The starting design was a 73-residue minibinder that lay against ubiquitin-related modifier 1, mainly through its first and third helices. All structures and outcomes described here were computed, and none was measured in an assay.

Target sequence: MAEATAEKETPLVSITVEFSGGLEMLFSDQRQHKLVIPAHDKDSKPVTIAYLIDYLCQHVMKDSRKELFVLDNHIRPGILVLINDADWELEGEESYEVQSGDNILFVSTLHGG

Starting binder: SEQGLRDMEILREENHRLHAFAREAGPSPEGIALIDAKRLELLEEMRRRGVLPDVVDSADWLFTRLIARHAAQ

Here is the predicted structure of the unmutated complex.
């Protein structure tokens, strides 16, 4: 049986991204963002948490203080990343391939600093 | 800040503990009750250690979501 072609059109991934602990102020004071993003990046690789972090900075962030979220192209120390409520360390961190229906949560405390 | 970073590390540690506890307790009504009791215990522990109120609130929200997802399987 021939499988559906993975490249027949531009597949999309529907996810929910949430921010807590003050990070929401970088993203229009909006705690929850429902996003539809491509399933594959420009190199035809499946989009990952690394892609999502960059996407958030480029297309969703409305505050110029990018350094409160990323440092040297990596999530800033002290920010927790939870994939469907599991610490991303358990799922492969930046390399986790994002799936439709995923809930990606970023938690920090900006009130302390 | 150093306080904020320390508190987030505590949150990460407690989240790992609750996640591991939940896996052991299982999704039965009895297990869920144990996980919920553990959640309250961990939150109180965080408060006693001086964790910032906003971080404790984030922890409570996170733990409640974890329990709901665990119970739904």
């Amino acid at each position: 049986m021939a499988e559906a072609t993975a490249e027949k059109e531009t597949p999309l991934v529907s996810i929910t991204v949430e921010f807590s602990g003050g990070l929401e102020m970088l993203f229009s004071d909006q705690r929850q963002h429902k996003l539809v993003i491509p399933a594959h990046d420009k190199d035809s690789k499946p989009v990952t948490i690394a892609y999502l972090i960059d996407y958030l900075c480029q297309h969703v962030m409305k505050d110029s203080r990018k350094e409160l979220f990323v440092l040297d192209n990596h999530i800033r120390p002290g920010i927790l990343v939870l994939i469907n409520d599991a610490d991303w360390e358990l799922e492969g961190e930046e390399s986790y391939e994002v799936q439709s229906g995923d809930n990606i949560l970023f938690v920090s405390t900006l009130h302390g600093g | 800040s150093e306080q904020g970073l320390r508190d987030m590390e505590i949150l990460r540690e407690e989240n790992h503990r609750l996640h591991a506890f939940a896996r052991e307790a299982g999704p039965s009504p009895e297990g869920i009750a144990l996980i919920d009791a553990k959640r309250l215990e961990l939150l109180e522990e965080m408060r006693r250690r001086g964790v910032l109120p906003d971080v404790v609130d984030s922890a409570d929200w996170l733990f409640t979501r974890l329990i709901a997802r665990h119970a739904a399987q």

On binder helix 1, M8, L11 and R12 gathered around target L80, while R12 also paired with target E89 and H16 hydrogen-bonded to target D87. On helix 3, W61 and L62 covered target strand residues L105 and L82. Further along, binder R65 formed salt bridges with target E18 and D85, and binder R69 with D85. Each step mutated the template, meaning the best design so far, and was judged against it.

Step 1, L62I: probably a far better binder. On helix 3, isoleucine kept leucine's contact with target L82 and also reached V107, while binder N15 gained hydrogen bonds to the backbone of target D85 and D87. The beta-branched side chain may have fitted the hydrophobic strands better, helping helix 1 settle too. I62 was carried forward.

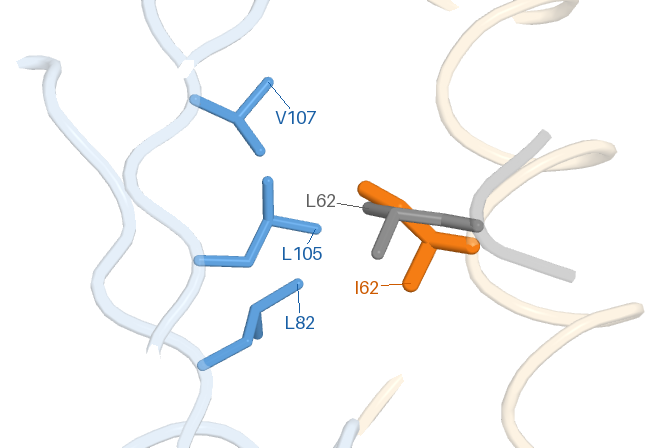
L62I, with the old side chain in gray, the new one in orange, and target L82, L105 and V107 in blue. The close-ups each come from a single predicted structure, whose polar contacts are dashed; the text goes by what most predictions agree on, which may be fewer bonds.

Binding with L66A was predicted to improve. Leucine and alanine alike only grazed target D85 from helix 3, but binder I62 now met target L105 and binder R65 rested against D85. The smaller residue perhaps gave its neighbors room. The template became L62I/L66A.

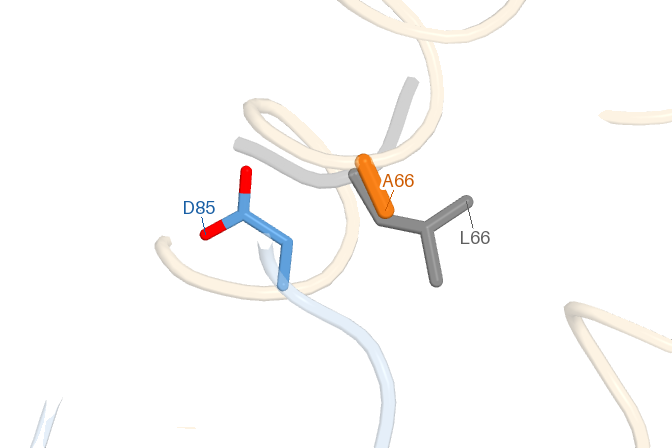
L66A beside target D85.

The modelled interaction between the target and the D7K variant suffered. Neither side chain at this helix 1 position held a lasting target contact, although binder M8 lost touch with target S108. The contacts did not clearly explain the cost of reversing the charge.

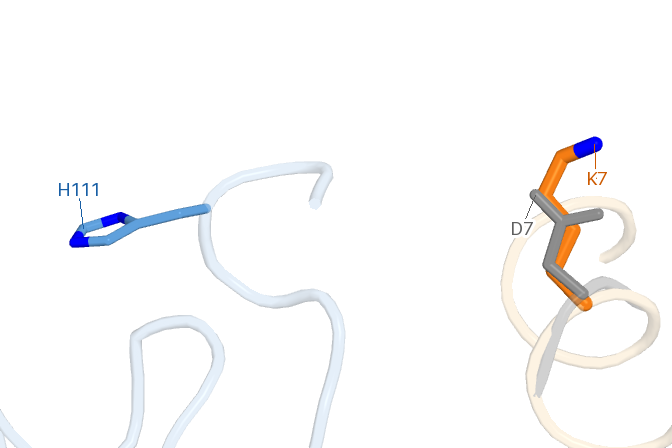
D7K shown with target H111.

The R69H form of the binder was predicted to grip the target far less tightly. On helix 3, arginine had hydrogen-bonded to the backbone of target N84 and paired with D85. Histidine merely leaned on N84, probably because it is shorter and mostly uncharged.

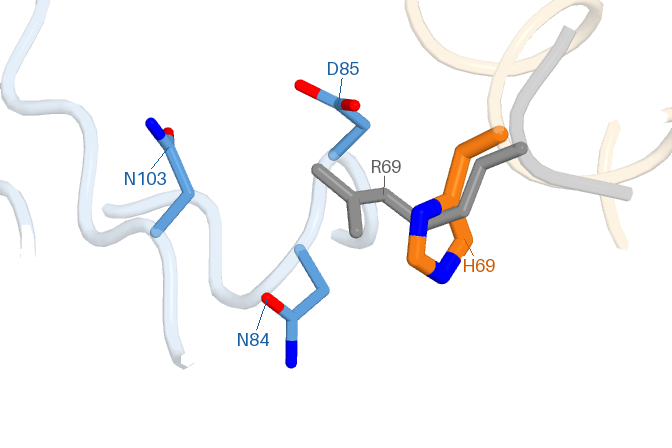
R69H with target N84, D85 and N103.

Step 5, N15L: probably a worse binder. The asparagine amide had tied helix 1 to the backbone of target D85 and D87. Leucine, whose side chain cannot hydrogen-bond, only brushed target L82 and D87, suggesting that this loop needed a polar partner.

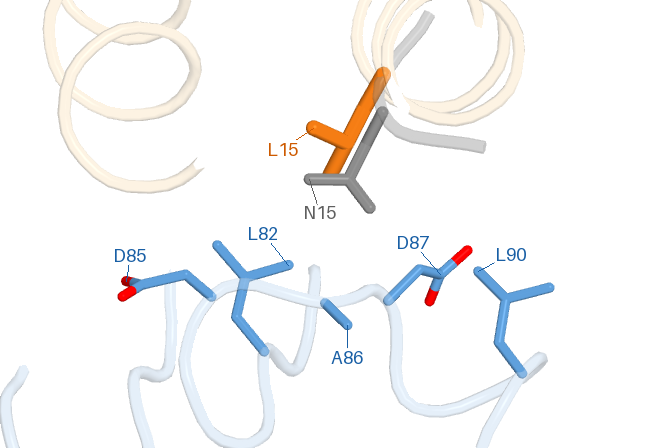
N15L among target L82, D85, A86, D87 and L90.

Predicted binding worsened with R65H. Arginine had linked helix 3 to target E18 and D85 by salt bridges and to N103 by a hydrogen bond, whereas histidine scarcely reached D85. Those carboxylates had likely lost a useful counter-charge.

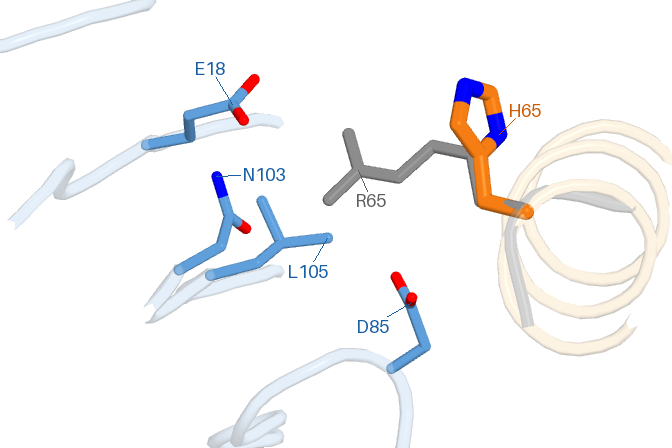
R65H with target E18, D85, N103 and L105.

The computed interaction between the target and the R69V variant suffered badly. Valine gave up arginine's hold on target N84 and its salt bridge to D85, leaving only a glancing contact with the latter. A short hydrophobic group seemed ill suited to this polar loop, and valine is also a poor helix former.

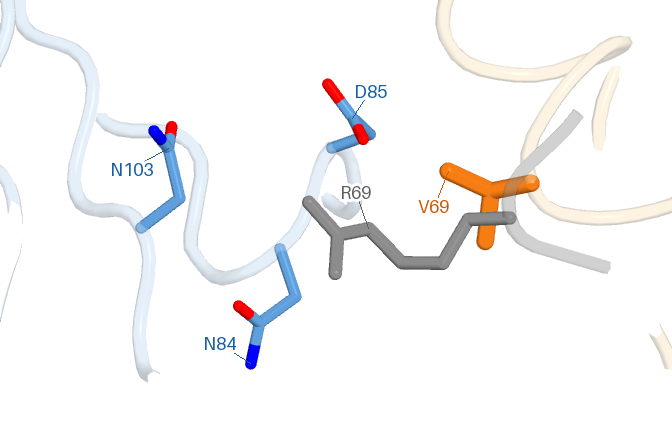
R69V alongside target N84, D85 and N103.

The R69Y form was expected to hold the target much more loosely. Tyrosine only skimmed target N84 and D85, with no salt bridge, and binder N15 lost its hydrogen bonds to the target backbone. Length and a polar tip apparently could not replace arginine's charge.

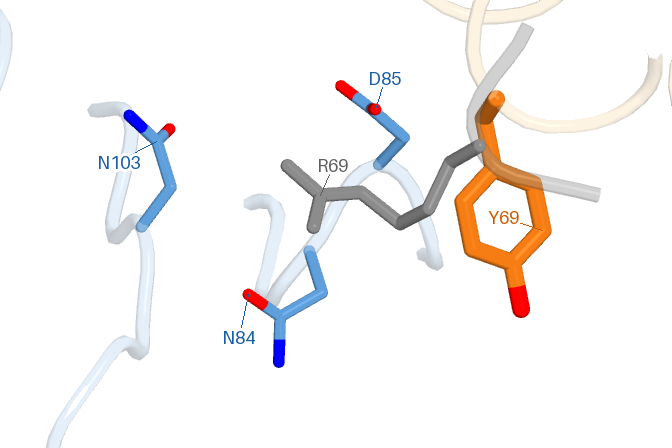
R69Y shown with target N84, D85 and N103.

Step 9, R12W: probably a far worse binder. In the template, this helix 1 arginine lay across target L80 and formed a salt bridge with D87. The variant could not be placed reliably on the target, so its contacts were unknown. A rigid, neutral ring plausibly failed where a flexible, charged chain had fitted.

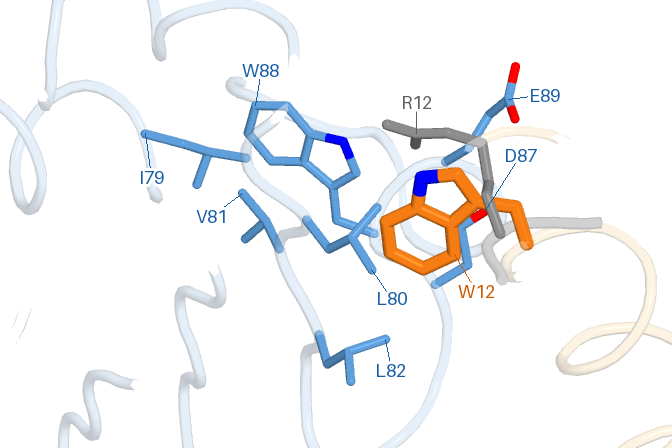
R12W at the target site that includes L80, L82, D87 and E89.

Binding with N15Y was predicted to worsen sharply. Tyrosine kept a hydrogen bond to the backbone of target D85 and pressed against L82, but lost the bond to D87. Binder L11 also left target L80, and binder H16 left target E89 and L90, so the bulky ring may have nudged helix 1 out of place.

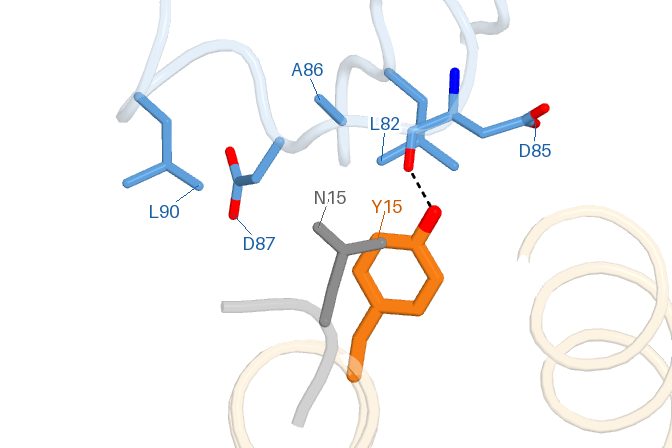
N15Y among target L82, D85, A86, D87 and L90.

The target's modelled interaction with the R69G variant suffered. Without a side chain, the position lost its contacts with target N84 and D85. Every replacement of R69 had removed the salt bridge, the likely common cost, but the contacts did not show why glycine did less harm than the others.

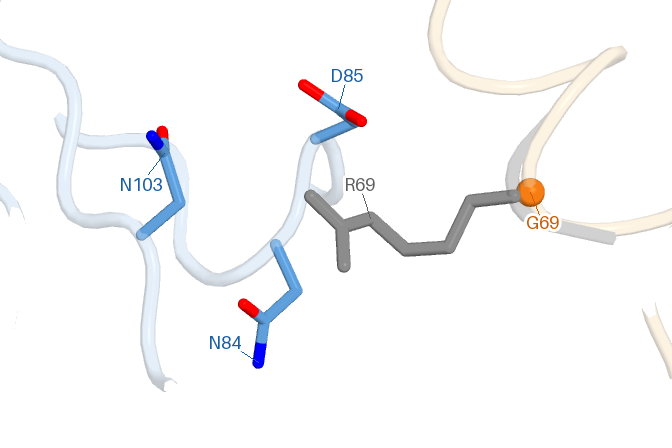
R69G with target N84, D85 and N103.

The I62K form was predicted to grip far less tightly. Isoleucine had sat on target L82 and L105, and the lysine variant gave no trustworthy bound arrangement to compare. Burying a charge against those leucines was presumably too costly.

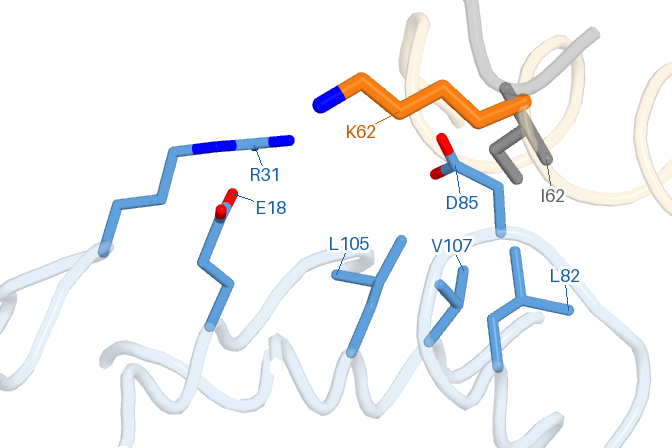
I62K with target residues including L82, D85, L105 and V107.

Step 13, R65A: probably a much worse binder. Alanine lost the salt bridges to target E18 and D85 and the hydrogen bond to N103, retaining only a faint touch on D85. As with histidine, the missing positive charge seemed responsible, and alanine offered no polar group at all.

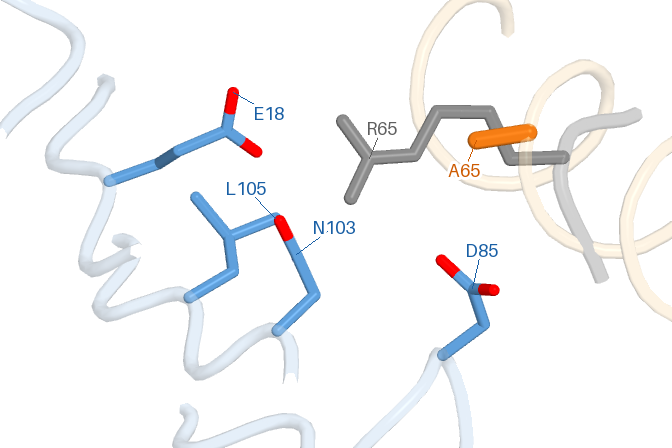
R65A alongside target E18, D85, N103 and L105.

Predicted binding with R65K held about level. Lysine still lay against target D85 and kept that salt bridge, though not the links to E18 and N103. This suggested that a positive charge reaching D85 was what mattered most here. The template retained arginine.

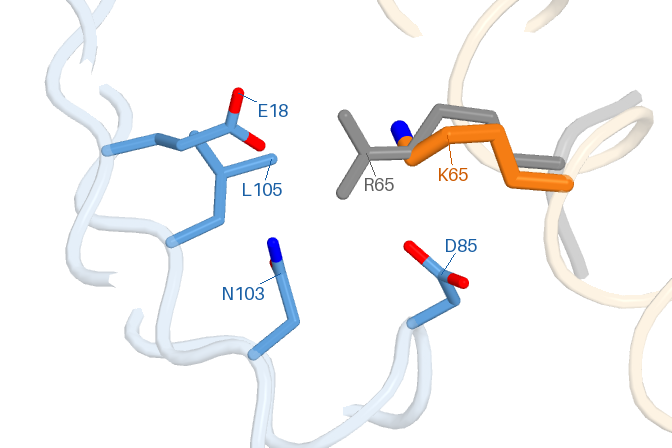
R65K shown with target E18, D85, N103 and L105.

The computed interaction between the target and the H19W variant was essentially unaffected. On helix 1, tryptophan preserved histidine's hydrogen bond to the backbone of target D85 and its contact with A86, while trading packing against L90 for D85. Each ring carries an NH donor, which may explain the tolerance. H19 stayed.

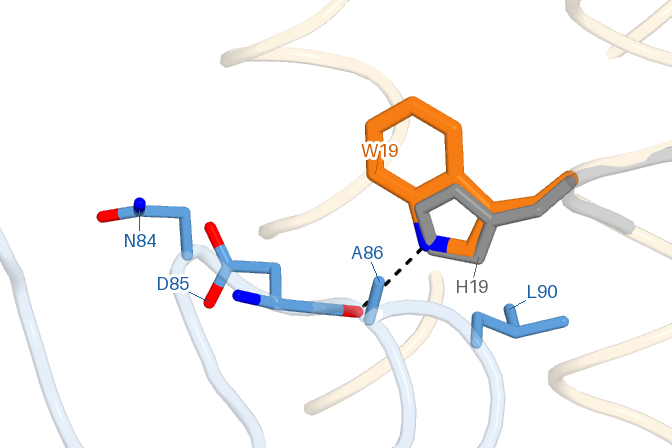
H19W with target N84, D85, A86 and L90.

The W61E form was predicted to grip the target more tightly. On helix 3, tryptophan had covered target S20 and L105, whereas glutamate formed a salt bridge with target R31. Binder I62 gained contact with target D85, and binder R69 lost its hydrogen bond to target N84. The new charge pair appeared to outweigh the lost contacts, and E61 joined the template.

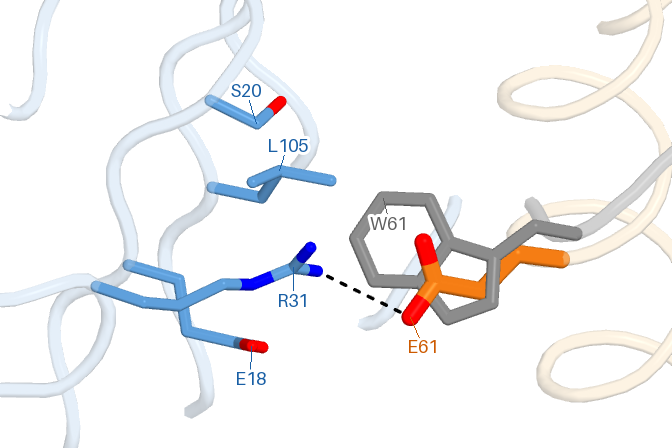
W61E with target E18, S20, R31 and L105.

Step 17, H19W on the template now carrying E61: probably a worse binder. Tryptophan again kept the backbone hydrogen bond and shifted its packing from target L90 to D85. Binder R69 regained its bond to target N84, but binder I62 and R65 no longer nestled against D85. The ring's own contacts matched the earlier attempt and did not explain the different result. The mutation was not kept.

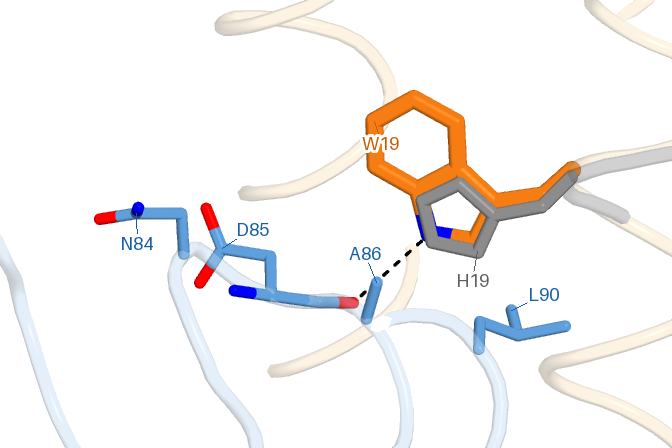
H19W beside target N84, D85, A86 and L90.

The best design of the series was L62I/L66A/W61E, which had a confidently modelled interface and was predicted to bind far better than the start.

Final binder: SEQGLRDMEILREENHRLHAFAREAGPSPEGIALIDAKRLELLEEMRRRGVLPDVVDSADEIFTRAIARHAAQ

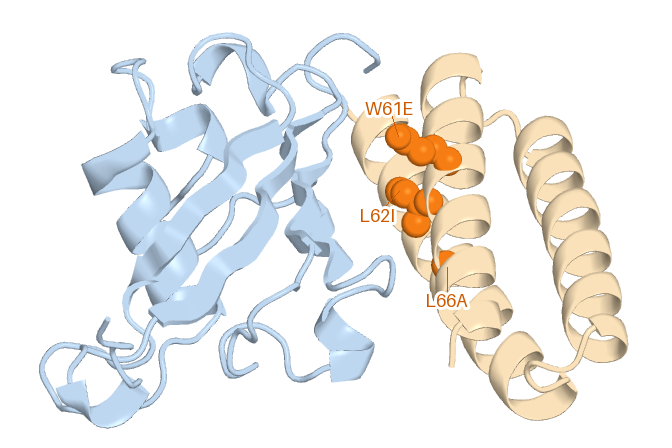
The whole final complex, with the target in pale blue, the binder in pale orange, and the side chains of W61E, L62I and L66A as orange spheres.

Overall, the predictions favored a binder that covered the target's hydrophobic strands and met its acidic loop with positive charges and hydrogen bonds. On helix 3, that meant isoleucine at 62 over target L82 and L105, arginine or lysine at 65 and arginine at 69 for target D85, glutamate at 61 for target R31, and a small alanine at 66. On helix 1, they favored arginine at 12 near target D87 and E89, a compact asparagine at 15 for the loop backbone, and histidine at 19, where tryptophan was neutral at best. Binder M8 and L11 on target L80, and binder H16 on target D87, also sat in the interface but were never varied.

The predictions argued against lysine at binder positions 62 or 7, tryptophan at 12, a hydrophobic or bulky residue at 15, and, most consistently, removing the positive charge that positions 65 and 69 offered to target D85.